The binder, an antibody Fv, covers a surface of a ferredoxin family protein where short helices meet loops. The helices expose aliphatic and acidic side chains, and the loops offer polar side chains and backbone groups for hydrogen bonding.

Target sequence: MAKINKKFKLFIDEELCKGCNICVELCNLHVFDISPKINNKGYYIPVPERIEDCNGCQICELSCPELSLILEEIRL

Starting Fv: VH: QVQLVQSGAEVKKPGSSVKVSCKASGGTFRIYSLSWVRQAPGQGLEWMGSIFPIIGYINYAQKFQGRVTITADESTSTAYMELSSLRSEDTAVYYCARGPRGKSSHWGQGTLVTVSS VL: DIQMTQSPSSVSASVGDRVTITCRASQGIRRALNWYQQKPGKAPKLLIYAASRLHSGVPSRFSGSGSGTDFTLTISSLQPEDFATYYCQQSYNGSTFGQGTKVEIK

All structures and binding effects here are inferred by computation, not observed in experiments. Numbering is sequential along each chain. Binder residues are marked VH or VL, and unmarked residues are the target's. Each design is built on and compared with the reference, the best design so far, which is initially the starting Fv.

The first design is VL G28S + Y92F. VL G28 in CDR-L1 has no stable contact, while VL Y92 in CDR-L3 lies against L29 and N55 and hydrogen bonds to N55 through its backbone. Predicted binding is essentially unchanged. The serine grazes I4 and the phenylalanine keeps the tyrosine's contacts, suggesting that the hydroxyl matters little.

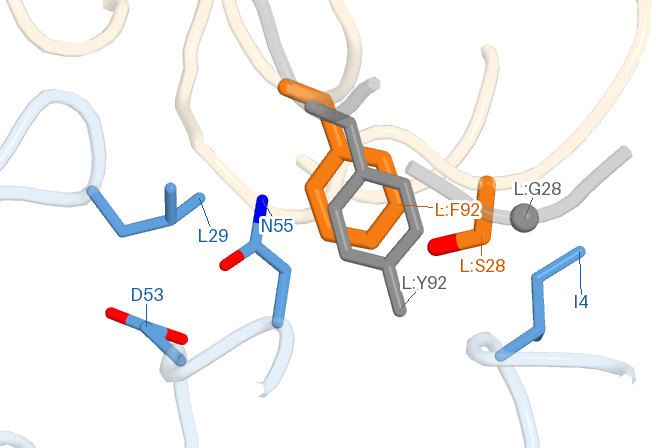
VL G28S + Y92F near target I4, L29, D53 and N55, with old side chains gray, new ones orange and target residues blue. Throughout, dashed lines are the polar contacts of just the one model drawn; some don't hold up in repeat predictions, and the text doesn't count them.

VH I55Y changes a CDR-H2 isoleucine that rests on the helical residues I59, L62 and S63. The substitution is computed to be strongly unfavorable. The complex cannot be placed reliably, so the new contacts are unknown, but a long, rigid ring may not fit where the compact isoleucine does.

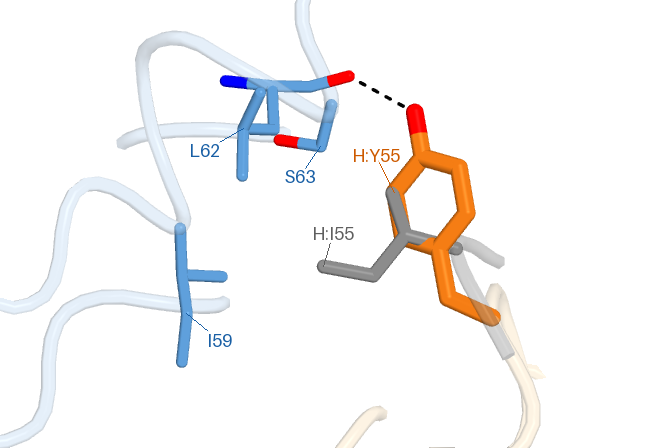
VH I55Y with target I59, L62 and S63.

In CDR-H1, VH I31L replaces a side chain that leans on I22. The modelled interface is about as good as before. Leucine reaches I22 too, so this hydrophobic contact seems indifferent to where the side chain branches.

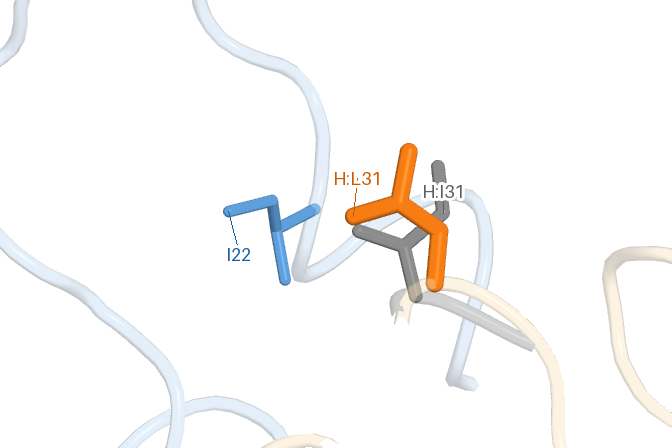
VH I31L beside target I22.

VH R101F + VL Y92R alters both CDR3 loops. VH R101 lies against V24, hydrogen bonds through its backbone to E25 and H30, and bonds to the backbone of F32, though it sits near the like-charged R50. VL Y92 covers L29 and N55. Predicted binding is reduced, and no dependable pose emerges. Phenylalanine cannot make side-chain hydrogen bonds, and arginine puts a charge by a leucine; either could be responsible.

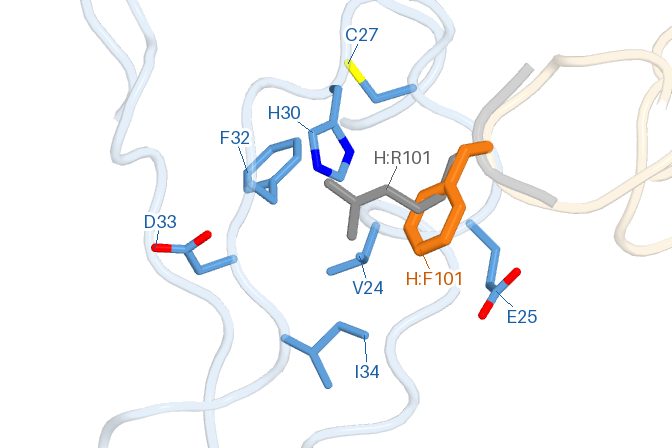
VH R101F with target V24, E25, C27, H30, F32, D33 and I34.

VL A32L + Y92L puts leucines at two positions beside L29, which the CDR-L1 alanine only brushes and the tyrosine rests on. This design is much less likely to bind, by the model. Its pose is too uncertain to interpret, though crowding at VL 32 and loss of the ring at VL 92 are both plausible causes.

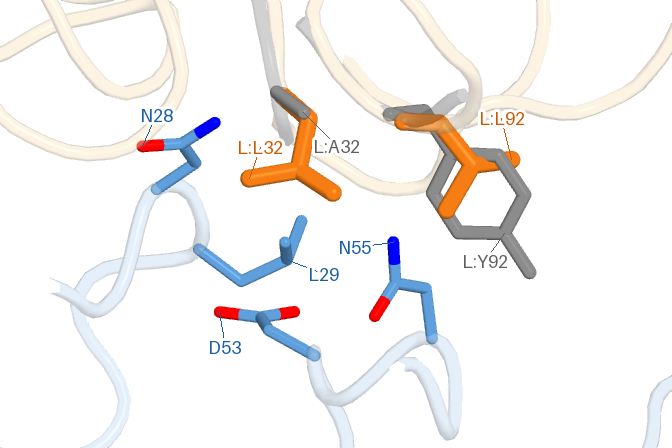
VL A32L + Y92L, overlaid on the reference pose, with target N28, L29, D53 and N55.

Next is VH K103A + VL R30H. VH K103 in CDR-H3 only skims H30, whereas VL R30 in CDR-L1 lies along D53 and hydrogen bonds to the backbone of K6, E52 and C54. Predicted binding stays about level. The alanine has no lasting contact, and the histidine gives up the backbone bonds but touches and hydrogen bonds to D53. VH R101 loses several contacts while VH F52, I54 and P100 gain some, so the changes may offset one another.

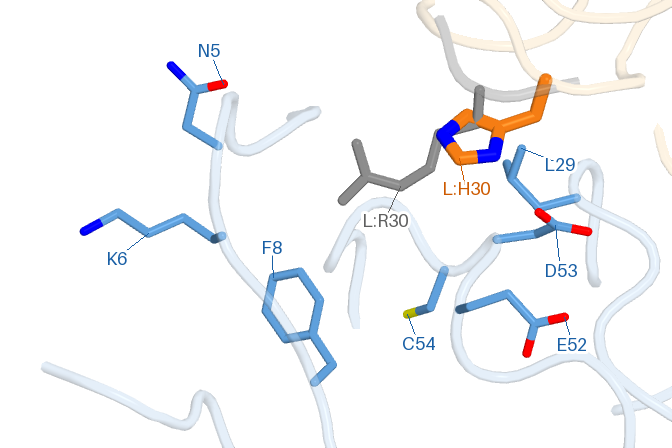
VL R30H among target N5, K6, F8, L29, E52, D53 and C54.

VH R101N shortens and neutralizes the residue that spans V24, E25, H30 and F32. The computed effect is roughly neutral. Asparagine hydrogen bonds to the backbone of V24, E25 and C27 and sits against E25 and H30, while the VL R31 salt bridge to D53 disappears. A smaller polar side chain can apparently serve here by finding other backbone partners.

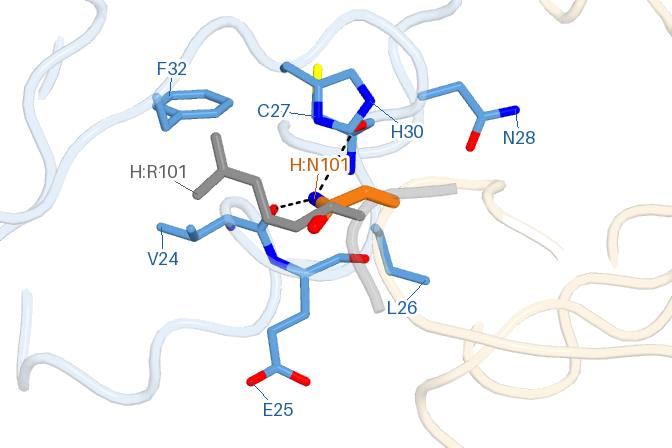
VH R101N with target V24, E25, L26, C27, N28, H30 and F32.

VL R30H now appears alone, removing the arginine that reaches the backbone of K6, E52 and C54. The modelled interface deteriorates. Histidine again engages only D53, and is probably too short to reach that backbone pocket. The earlier level result hints that VH K103A compensated, although the contacts do not show how.

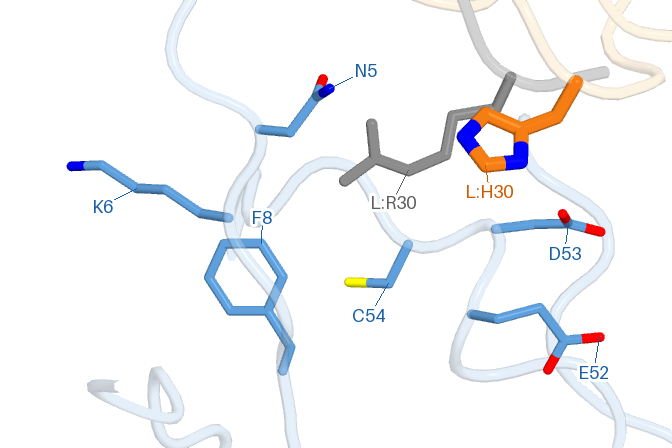
VL R30H with target N5, K6, F8, E52, D53 and C54.

VL Q27G removes a CDR-L1 side chain that has no persistent contact with the target. Predicted binding hardly moves. Glycine makes no contact either, as expected for a position outside the interface.

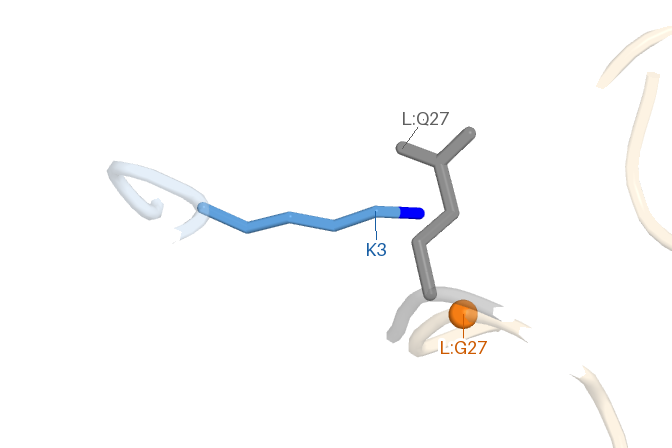
VL Q27G near target K3.

In VH G102K + VL R31N, the CDR-H3 glycine lightly touches E25, C27 and N28, and the CDR-L1 arginine forms a salt bridge with D53. The pair is computed to be highly unfavorable, and the model settles on no clear pose. Lysine may find no room so close to the target, and asparagine cannot form a salt bridge, but their effects cannot be separated.

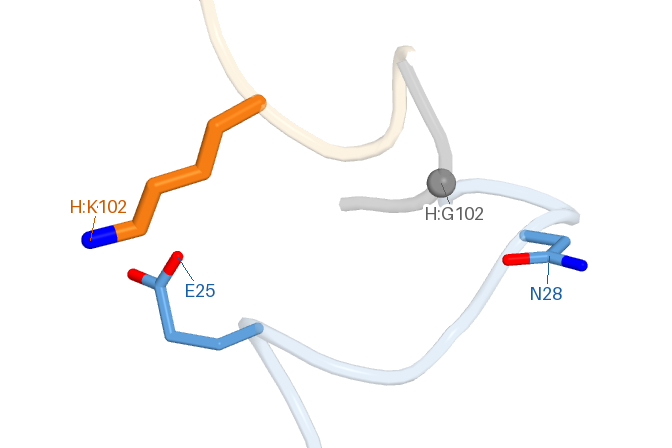
VH G102K, overlaid on the reference pose, with target E25 and N28.

VH S33I replaces a CDR-H1 serine that just reaches L26. Predicted binding is improved, and this design becomes the reference. Isoleucine packs against L26, probably covering hydrophobic surface that the small, polar serine leaves open. Nearby, the backbone-to-backbone bond with E25 passes from VH R101 to VH G102, and VH Y32 loosens its contact with E25.

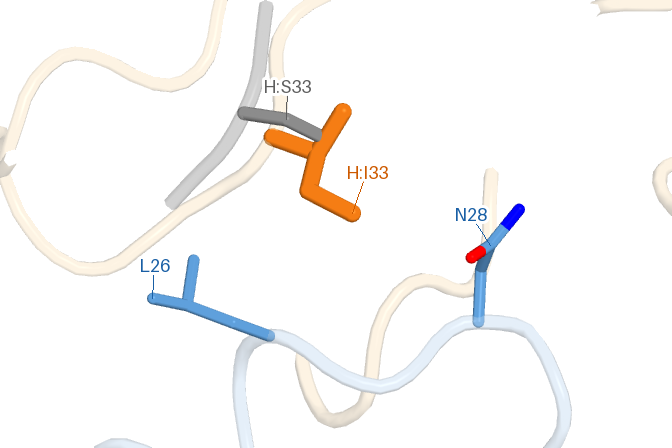
VH S33I with target L26 and N28.

On this background comes VH I55M + VL N93S. The isoleucine sits on I59, L62 and S63, and the CDR-L3 asparagine has no regular partner. The modelled interface deteriorates sharply. Methionine only skims the isoleucine's partners and serine grazes A2. Looser packing on the helix may contribute, but neither substitution is isolated.

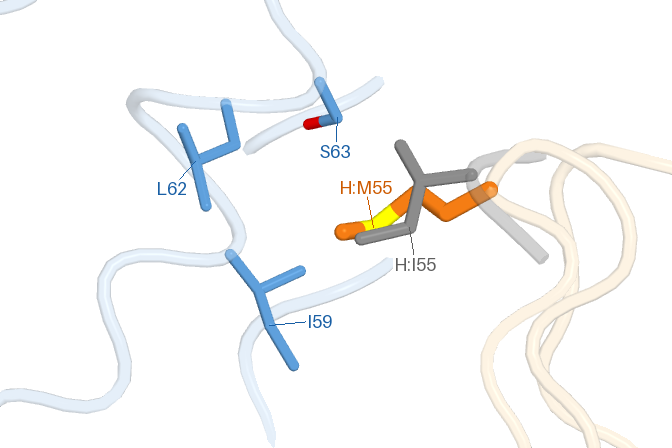
VH I55M against target I59, L62 and S63.

VH Y32Q + I55M pairs the same replacement over I59, L62 and S63 with a change to a CDR-H1 tyrosine that now only brushes E25 and L26. Predicted binding is about the same as for the reference. Glutamine stays marginal, methionine here packs on I59 and L62, and VH I31 gains contact with E25. Methionine can thus be accommodated in some settings, and may not alone explain the preceding loss.

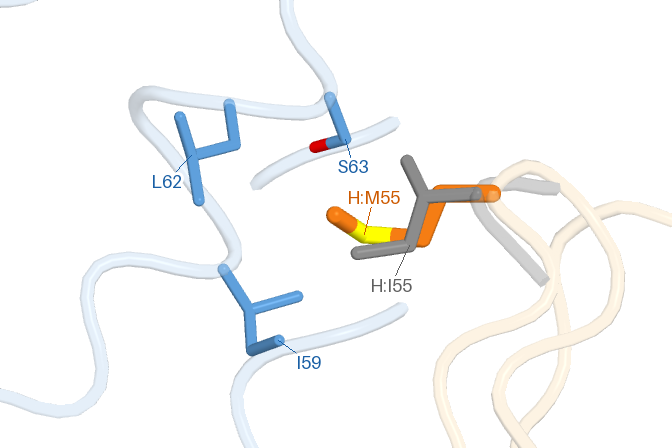
VH I55M, as modelled with VH Y32Q, beside target I59, L62 and S63.

VH P100R replaces a CDR-H3 proline that has only faint contact with E25. The design is less likely to bind, by the model. Arginine lies against E25 and forms a salt bridge with it, but the backbone bonds shift, and VH G102 loses its bond to E25. The proline may hold the loop in a shape worth more than an added ion pair.

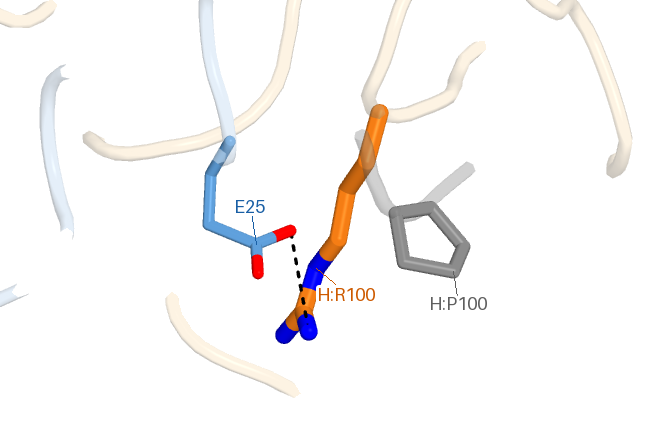
VH P100R with target E25.

VH Y32Q + VL R30K changes the tyrosine at the edge of E25 and L26, and the arginine that lies on D53 and bonds to the backbone of K6, E52 and C54. The modelled interface improves, and both substitutions join VH S33I in the new reference. Lysine keeps the arginine's contacts, glutamine remains peripheral, and VH I55 loses its packing on L62. A long cation evidently suits the backbone pocket, but the contacts do not explain the gain or assign it to either substitution.

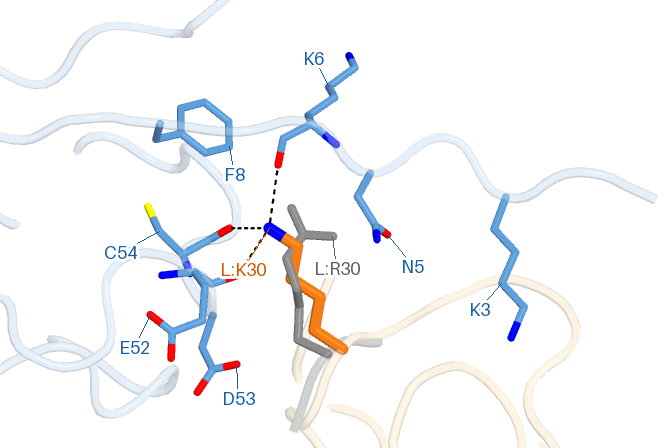
VL R30K with target K3, N5, K6, F8, E52, D53 and C54.

In VH I33V + Y57W, the isoleucine being replaced rests on L26 and N28, and the CDR-H2 tyrosine on I59. The combination is computed to be unfavorable. Valine keeps L26 but loses N28, while tryptophan spreads over I59 and L62. The shorter side chain may fill its space less well, or the larger ring may fit poorly despite its extra contact.

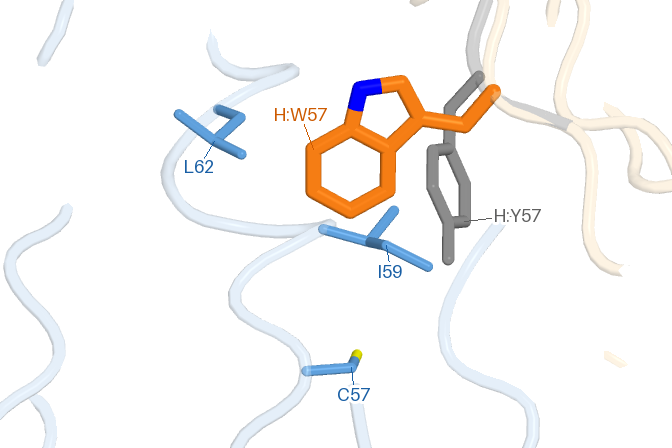
VH Y57W with target C57, I59 and L62.

VH P100R returns on the current reference, where the proline still only grazes E25. Predicted binding is greatly reduced. The salt bridge with E25 forms again, and again VH G102 loses its backbone bond to that residue; VL S91 also loses its bond to N28. The repeat supports a structural role for the proline.

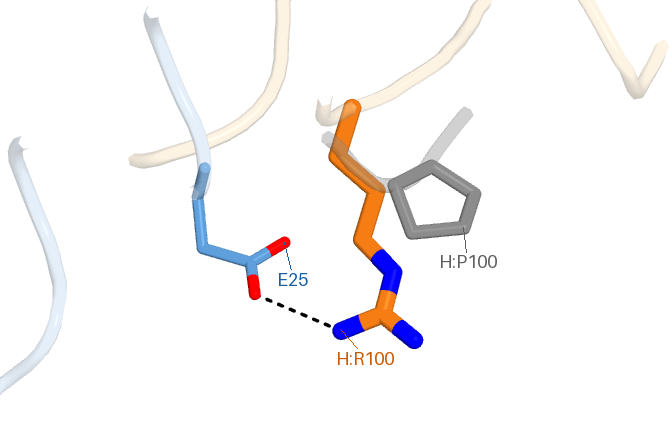
VH P100R beside target E25 in the VH Y32Q + S33I + VL R30K background.

VH I31N + VL S91Y changes an isoleucine now only lightly touching I22, E25 and L26, and a CDR-L3 serine whose backbone hydrogen bonds to N28. The pair is computed to be very unfavorable. Asparagine remains marginal. Tyrosine packs on N28, L29 and H30 and hydrogen bonds to H30, but the bond to N28 is gone, as is the packing of VL A50 on H30 and VL R31 on D53. The ring may wedge its neighbors away, although the loss of hydrophobicity at VH 31 could also count.

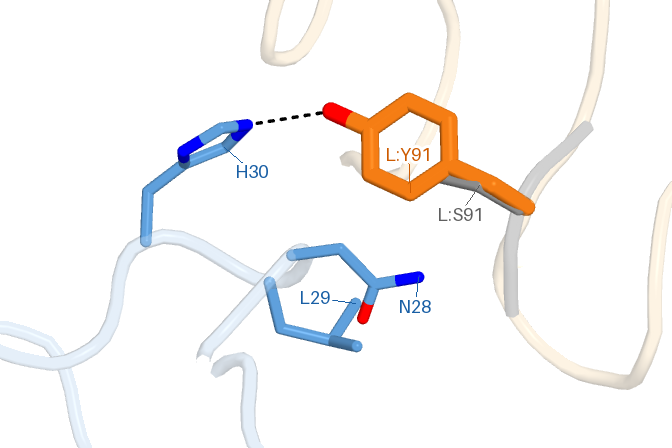
VL S91Y with target N28, L29 and H30.

The best design overall carries VH Y32Q + S33I + VL R30K. Its predicted binding is much better than that of the starting Fv, and its interface is modelled with moderate confidence.

Final Fv: VH: QVQLVQSGAEVKKPGSSVKVSCKASGGTFRIQILSWVRQAPGQGLEWMGSIFPIIGYINYAQKFQGRVTITADESTSTAYMELSSLRSEDTAVYYCARGPRGKSSHWGQGTLVTVSS VL: DIQMTQSPSSVSASVGDRVTITCRASQGIKRALNWYQQKPGKAPKLLIYAASRLHSGVPSRFSGSGSGTDFTLTISSLQPEDFATYYCQQSYNGSTFGQGTKVEIK

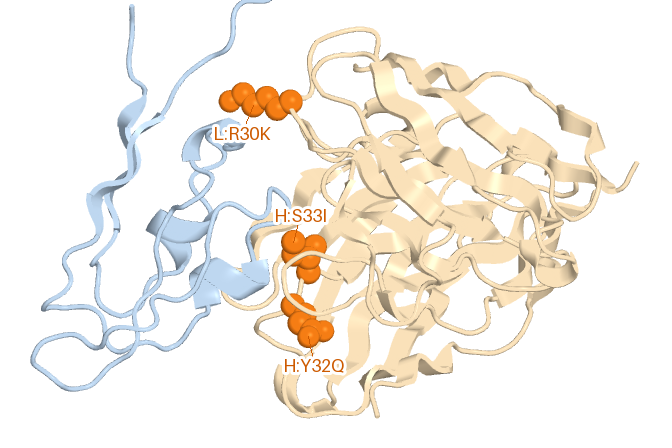
The final complex, with the target pale blue, the binder pale orange and side chains that differ from the start as orange spheres.

The predictions favor a binder that meets this target's helices with well-fitted hydrophobic side chains. Isoleucine at VH 33 covers L26 and is the only gain traced to a single substitution. VH I54 covers I22, while VH F52, I55 and Y57 gather around I59. The loops call for polar partners: lysine or arginine at VL 30 for the backbone of K6, E52 and C54, arginine at VL 31 for the acidic E52 and D53, and a hydrogen-bonding side chain such as arginine or asparagine at VH 101. Both VH P100 and G102 are best kept, preserving the backbone bonding to E25, along with VL S91 at N28, an aromatic VL 92 at N55, and VL Y49 and A50 against H30.

The model disfavors tyrosine at VH 55, arginine at VH 100 and, on its own, histidine at VL 30. Added bulk at VL 32, VL 91 or VH 102 also warrants caution, though each is tested only in a pair. A new salt bridge or extra packing is not predicted to be enough when existing backbone hydrogen bonds are lost along the way.